# Side-chain replacements in a minibinder against a transglycosylase SLT domain

The binder covered a largely nonpolar surface of its target, a transglycosylase SLT domain-containing protein from Pseudomonadota. This surface joined helices and loops from near both ends of the chain shown. All structures and binding effects described here were inferred by computation, and none was observed experimentally.

Target sequence: MGPITLNAIEECAPKVAAVTMAAIVQQESGGNPLALHDNTTGQSYRPASLAEAARLARTLIQAGHSVDLGLAQINSRNLPALGLGADQVFDPCSNLRAAQVILLGAWSQSGGSLRGALSAYNTGTTNMFH

Starting binder sequence: MKDEIVALIKERPGGVLMDRNQILEYQEAQFEIAELPEEAKEKGAKMWEEITELAYEGLYTEDPEERKEIKEEIKKKLAELQKFIEEAR

The predicted pose of the binder on its target:
Amino acid sequence: MGPITLNAIEECAPKVAAVTMAAIVQQESGGNPLALHDNTTGQSYRPASLAEAARLARTLIQAGHSVDLGLAQINSRNLPALGLGADQVFDPCSNLRAAQVILLGAWSQSGGSLRGALSAYNTGTTNMFH
Amino acid sequence: MKDEIVALIKERPGGVLMDRNQILEYQEAQFEIAELPEEAKEKGAKMWEEITELAYEGLYTEDPEERKEIKEEIKKKLAELQKFIEEAR
Repeated sequence: MGPITLNAIEECAPKVAAVTMAAIVQQESGGNPLALHDNTTGQSYRPASLAEAARLARTLIQAGHSVDLGLAQINSRNLPALGLGADQVFDPCSNLRAAQVILLGAWSQSGGSLRGALSAYNTGTTNMFH
Repeated sequence: MKDEIVALIKERPGGVLMDRNQILEYQEAQFEIAELPEEAKEKGAKMWEEITELAYEGLYTEDPEERKEIKEEIKKKLAELQKFIEEAR
């Protein structure tokens, strides 16, 4: 698990400003690519490995929990539409790309207010901008 | 090594010295500039890039007074950019 740099952010999420994505990552996970938060129970986890994170996420999702996953805290509800499995979403680049898709989708649905679109859309990332 | 990203974006939301509202305004501006008339895009992009450079500077600035100065300059430039975009539409 390597550090995330501004260059890596630009490579993985080029359609969203690197400054924006860096701010999201800082706020959501503090830069921990294995961060896992269970919205159903309120419990936060910091698994020691990708395999552990993926197993825990699959277990919680199968139990019907809403969970936020990885660098940008992508909510489990978004995984099917993004084409991501629990193990893929913790990959830093896949996570950032997912966050980019969510933000672009919110913008396309907005009438000129990203905050309003994210709020009304009931975003897949908990606490991001709200 | 793994702490480099955390150190780089330590301050909330202000790893980049913008609060949540400012981050949204900043990102909205980038999207809005792409939709401006062609003759306004270059100036809009330049103004946006100035804010970006200040945000990058803030990532490497630890002195509280310098960070405060950068925050105020970002606020000023965001307001100027929003006014420019509104007038150029």

Helix 2 of the 89-residue binder ran across the target from F129 and R115 to W107. Helix 1 lay against target T5, V25 and Q26, and helix 3 against target L6, A17 and V19. A script chose the replacements, all in the binder, and each variant was built on and compared with the best design so far.

## I5→L + P13→S

Binder I5, in helix 1, packed against target T5, while the loop residue P13 grazed target Q26. The variant was predicted to bind far worse and was discarded. It had no reliable pose, so neither the altered branching at position 5 nor the more flexible loop could be singled out.

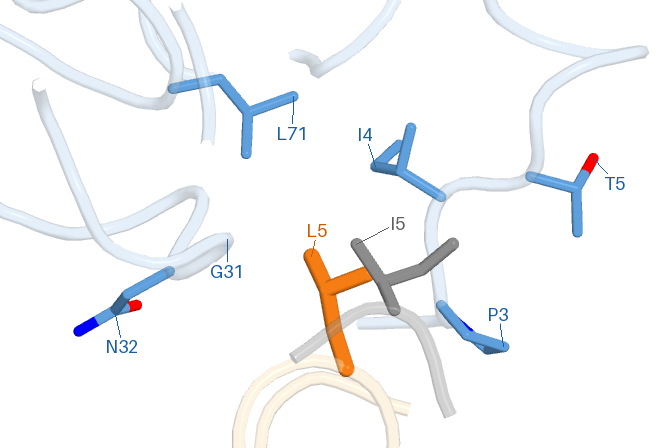
Replacement I5→L near target I4, T5 and G31, with the old side chain gray, the new one orange and target residues blue. These views use one predicted model apiece and draw its polar contacts as dashes; only those that persist from model to model count as bonds in the text.

## E32→K

In helix 2, binder E32 rested against target W107. The calculation favored this replacement, and the variant became the best design so far. K32 still packed on W107 and added a hydrogen bond to the backbone of target G112. Lysine probably suited the site because its methylene chain could cover the indole while its amine, unlike a carboxylate, could donate to a backbone carbonyl.

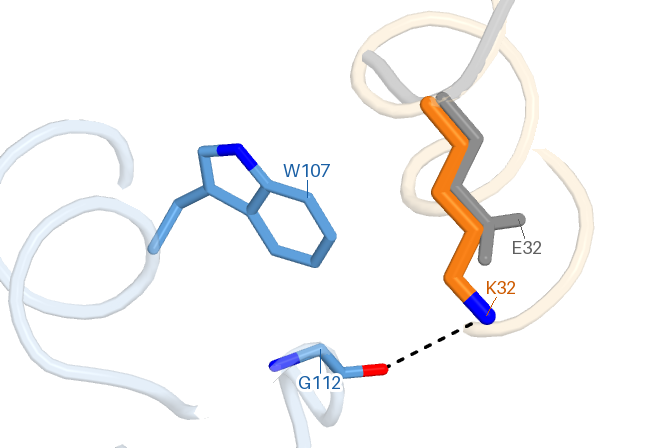
Replacement E32→K with target W107 and G112.

## Q27→R + E28→Y + E35→P

All three positions lay in helix 2. Binder Q27 hydrogen-bonded to target T20 and the A17 backbone, E28 to the target L114 backbone, and E35 to target W107. These replacements were strongly disfavored by the calculation, and no dependable pose remained. Bulkier side chains may have disrupted closely fitted hydrogen bonds, and proline may have distorted the helix.

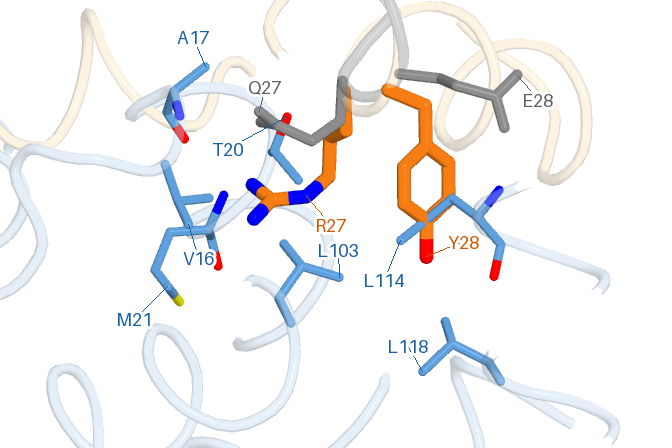
Replacements Q27→R + E28→Y near target A17, T20 and L114.

## R20→L + N21→E + A55→M

On helix 2, binder R20 packed on target M128 and N21 hydrogen-bonded to target R115; on helix 3, A55 touched target V19. By the score, the variant was far inferior. The binder shifted: L20 and E21 made no stable contact, and I23 left target T20 and A23. M55 still met V19, where its extra length may have displaced the binder, although this was not tested alone.

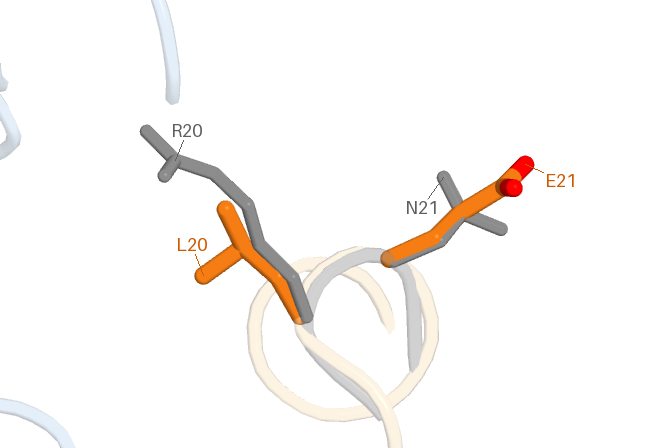
Replacements R20→L + N21→E, with no target residue near enough to be drawn.

## E28→D + K32→I

Binder E28 and K32 both packed on target W107, and they bonded to the backbones of target L114 and G112, respectively. The pair was expected to reduce affinity sharply, and the binder could not be placed with confidence. Aspartate may have been too short to reach L114, and the isoleucine side chain could form no hydrogen bond.

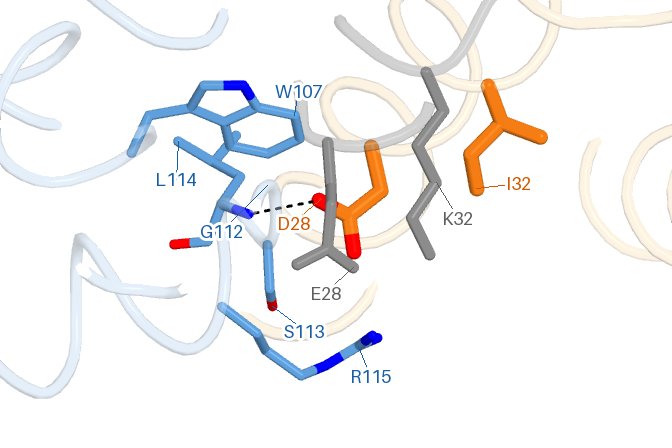
Replacements E28→D + K32→I near target W107, G112 and L114.

## D3→E + I23→F

Binder D3, in the N-terminal loop, only brushed target P3 and T5, whereas I23 in helix 2 packed on target T20, A23 and M128. Predicted binding was much worse, with no credible pose. Crowding by the phenyl ring seemed a likelier cause than the conservative loop change, but the two were not separated.

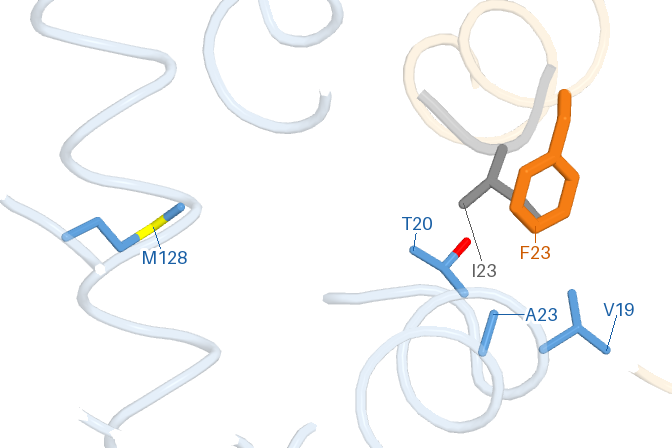
Replacement I23→F near target T20, A23 and M128.

## M1→S + D3→T + F31→I

At the binder's N terminus, M1 had no lasting contact and D3 lightly touched target P3 and T5. F31 in helix 2 lay against target L104, W107 and L114. The calculation heavily disfavored the variant and gave it no settled pose. Isoleucine may have covered this hydrophobic patch less fully than the ring, though the terminal replacements could also have contributed.

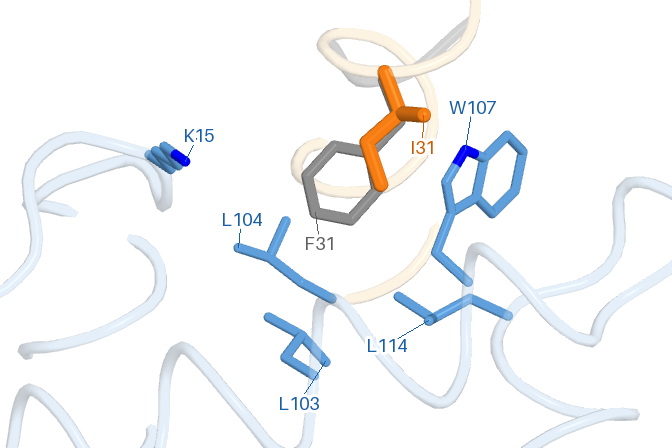
Replacement F31→I near target L104, W107 and L114.

## R20→S

Binder R20, early in helix 2, packed on target M128. The variant was about equal by the score and was not adopted. S20 also touched M128, suggesting that the length and charge of arginine added little in this design.

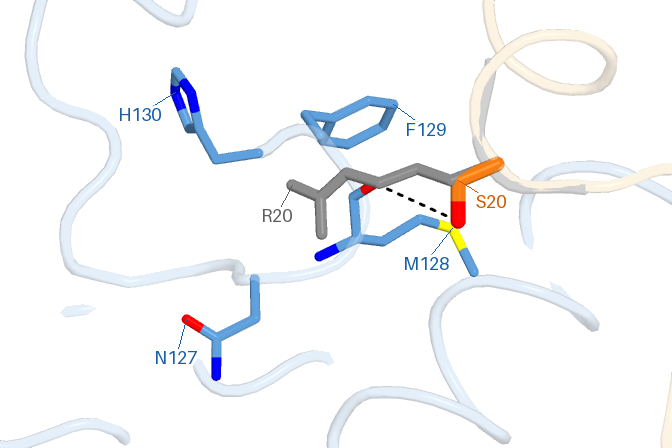
Replacement R20→S near target M128, F129 and H130.

## E4→D + I9→F + V16→F

Binder E4, in the N-terminal loop, had no stable contact. I9 in helix 1 packed on target A22 and Q26, and the binder's loop residue V16 grazed target V19. The variant was predicted to bind better and became the best design so far.

D4 reached target P3, F9 kept the contacts of isoleucine, and F16 packed on target V19 and A22. Binder I5 also gained a backbone-to-backbone hydrogen bond with target I4, while A55 lost its contact with V19. Fuller coverage of the nonpolar target helix plausibly helped, but no single replacement could be credited.

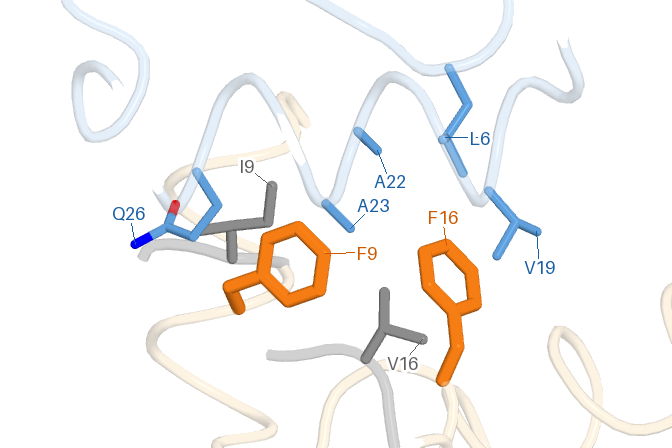
Replacements I9→F + V16→F with target V19, A22 and Q26.

## M1→N + E25→D

The terminal binder residue M1 now packed on target L6, while E25 in helix 2 made no steady contact. These replacements were expected to enhance affinity, and both were carried into the best design so far. N1 only skimmed target T5, but D25 formed a salt bridge with target R115. Binder R20 also exchanged its contacts with target Q27 and M128 for hydrogen bonds to the F129 and H130 backbones. The shorter acid may have been better placed for R115, although it was not introduced alone.

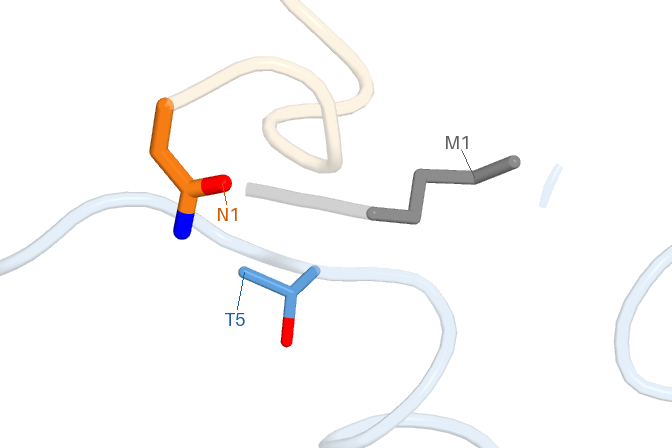
Replacement M1→N with target T5.

## E28→S + Q30→M

In helix 2, binder E28 packed on target W107 and bonded to the L114 backbone, and Q30 lay at the fringe of target K15, V16 and A17. The variant scored as markedly inferior and lacked a trustworthy pose. Serine probably could not span the distance that glutamate did, but an effect of methionine was not excluded.

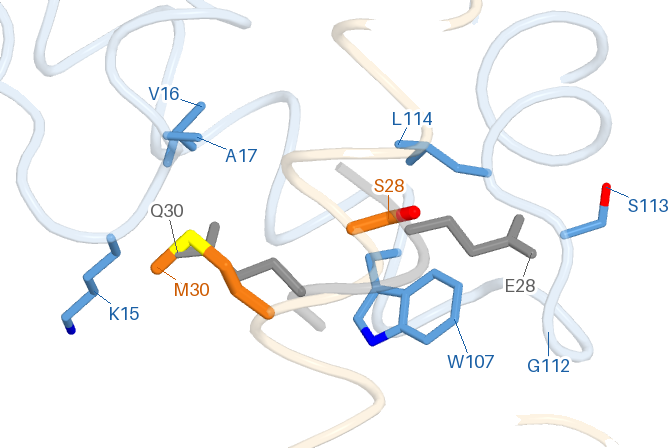
Replacements E28→S + Q30→M near target K15, A17, W107 and L114.

## D25→Y

Binder D25 formed the salt bridge with target R115. Tyrosine was disfavored by the calculation, and aspartate was retained. Y25 found no stable partner, and binder R20 lost its hydrogen bonds to target F129 and H130. This single replacement suggested that the charge pair helped seat that end of helix 2.

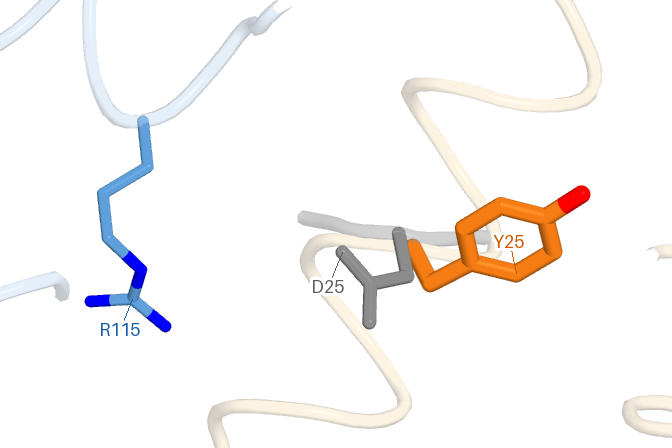
Replacement D25→Y with target R115.

## I5→L + L24→E + D25→S

Binder I5 bonded to the target I4 backbone and packed on target I4, L6, I9, A22 and V25. L24 in helix 2 lay on target R115, L118 and F129, next to the D25 salt bridge. The variant was predicted to bind worse.

L5 kept the backbone bond but lost target I9 and V25. E24 touched target L114, R115 and L118 but not F129, S25 made no steady contact, and R20 again lost its bonds to the target's C terminus. The missing salt bridge and a charge placed among leucines were both plausible costs.

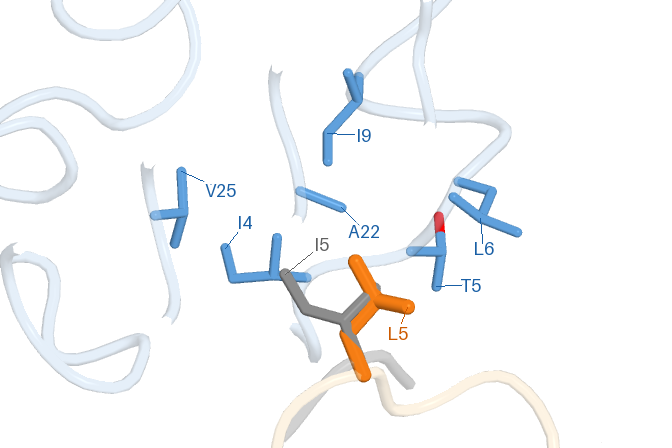
Replacement I5→L with target I4, L6, I9, A22 and V25.

## I23→M + A55→S

Binder I23 sat against target T20, A23 and F129, and A55 was again in contact with target V19. A large reduction in affinity was expected for this variant. M23 touched only V19, S55 scarcely reached it, and binder R20 lost its bond to the F129 backbone. Flexible methionine may have fitted less well than branched isoleucine, and a hydroxyl offered little to valine.

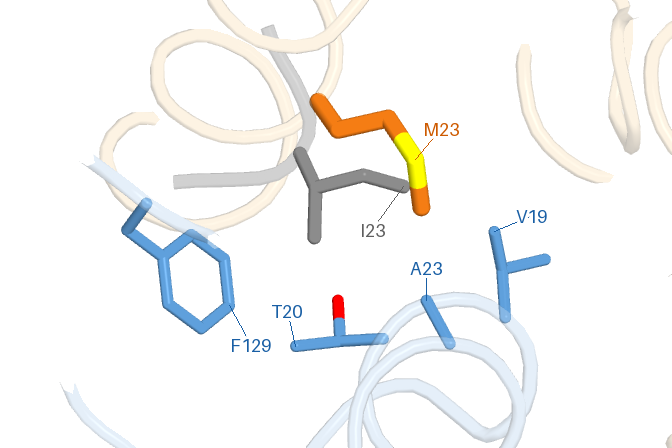
Replacement I23→M with target V19, T20, A23 and F129.

## N1→T + Q30→K

Both binder positions were peripheral: N1 brushed target T5, and Q30 brushed target K15, V16 and A17. The calculation strongly disfavored the pair. T1 had no stable contact and K30 packed on A17, while binder I23 lost target F129 and K32 lost its bond to target G112. Repulsion from target K15 was possible, but the local contacts did not explain so large an effect.

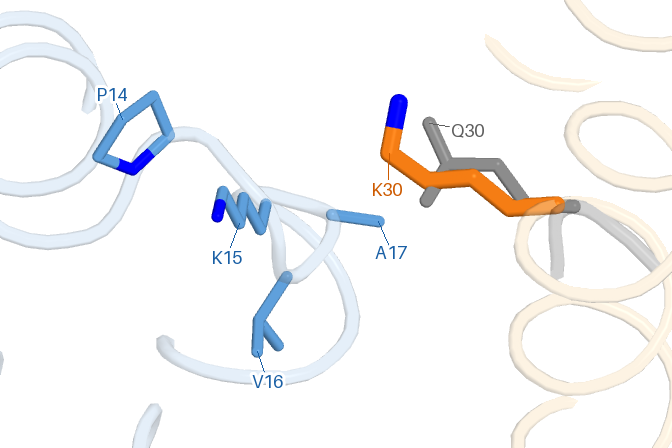
Replacement Q30→K near target K15, V16 and A17.

## F9→N + E35→S

Binder F9 packed on target A22 and Q26, and E35 hydrogen-bonded to target W107. Predicted binding was essentially unchanged, and the best design so far was kept. N9 made only glancing contacts and S35 no steady ones, while binder V6 gained packing on target I4, A22 and V25. Neither original side chain appeared essential, though this repacking may have offset their loss.

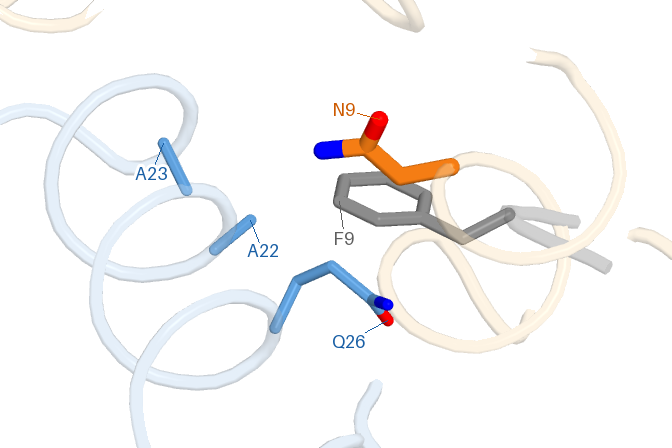
Replacement F9→N with target A22, A23 and Q26.

## Q27→V + E28→T + Y56→M

Binder Q27 bonded to target A17 and T20, and E28 to target L114, while Y56 in helix 3 covered target L6 and V19. The variant was greatly inferior by the score, and its placement was unresolved. Two short, β-branched residues probably could not maintain the central hydrogen bonds and may have weakened helix 2. The effect of losing the tyrosine ring remained unknown.

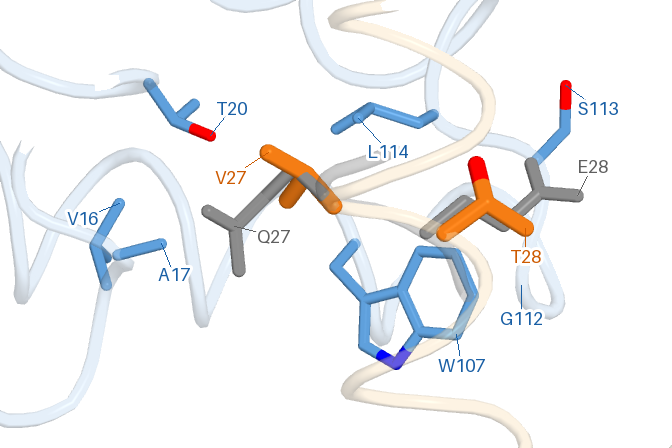
Replacements Q27→V + E28→T near target A17, T20, W107 and L114.

## I5→T + F16→V + N21→D

Binder I5 occupied the nonpolar site around target I4, L6, I9, A22 and V25. F16 covered target V19 and A22, and N21 packed on target R115. The variant was predicted to bind much worse. T5 of the binder made no stable contact, and its V16 retained only target V19. D21 gained a salt bridge with R115, which apparently could not compensate for the lost hydrophobic packing.

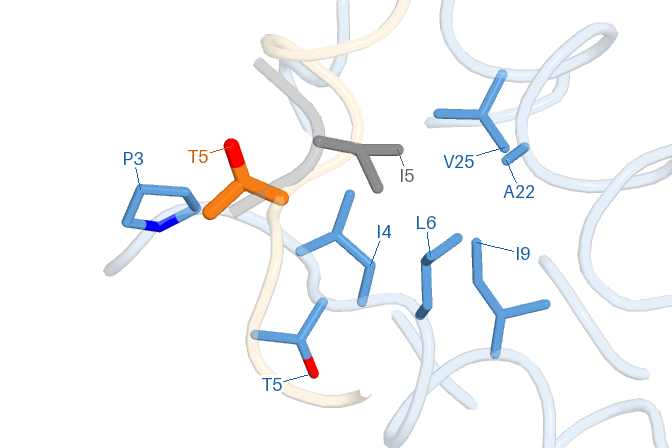
Replacement I5→T near target I4, L6, I9, A22 and V25.

## The final design and what the predictions favored

The best design overall carried M1→N + E4→D + I9→F + V16→F + E25→D + E32→K. It was predicted to bind far better than the starting design, and its interface was modelled with confidence.

Final binder sequence: NKDDIVALFKERPGGFLMDRNQILDYQEAQFKIAELPEEAKEKGAKMWEEITELAYEGLYTEDPEERKEIKEEIKKKLAELQKFIEEAR

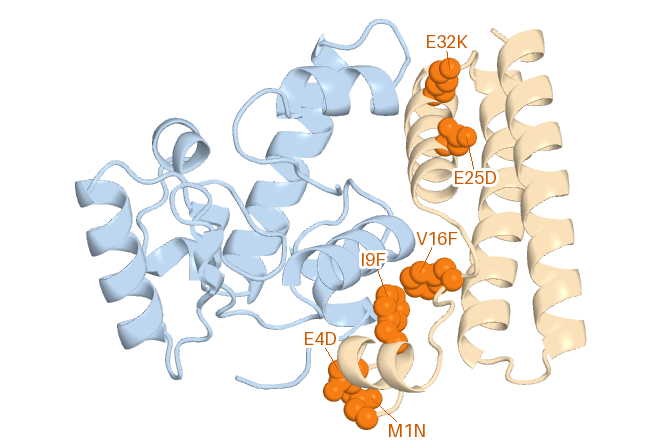
The final complex, with the target pale blue, the binder pale orange and side chains that differ from the start as orange spheres.

The predictions favored well-fitted hydrophobic side chains at the core. These were binder I5 in the site around target I4 and V25, I23 on target T20 and A23, L24 on target L118 and F129, and F31 on target L104, W107 and L114. Binder F16, Y26, A55 and Y56 surrounded target V19. The evidence at these positions came from contacts or combined replacements, so individual contributions remained uncertain.

Among polar residues, the predictions favored side chains with the right reach: binder Q27 for target T20 and A17, E28 for the L114 backbone, K32 for W107 and the G112 backbone, and D25 for R115. Single replacements supported K32 and D25 most directly. Every variant that altered E28 lost a reliable pose, although each carried other changes too. Positions 9 and 35 tolerated small polar residues, as did position 20 when tested before D25 was introduced.

The calculations argued against shortening or enlarging binder residues 27 and 28, reshaping residue 23, giving up the ring at 31, placing polar groups at 5 or 24, and removing the acid at 25.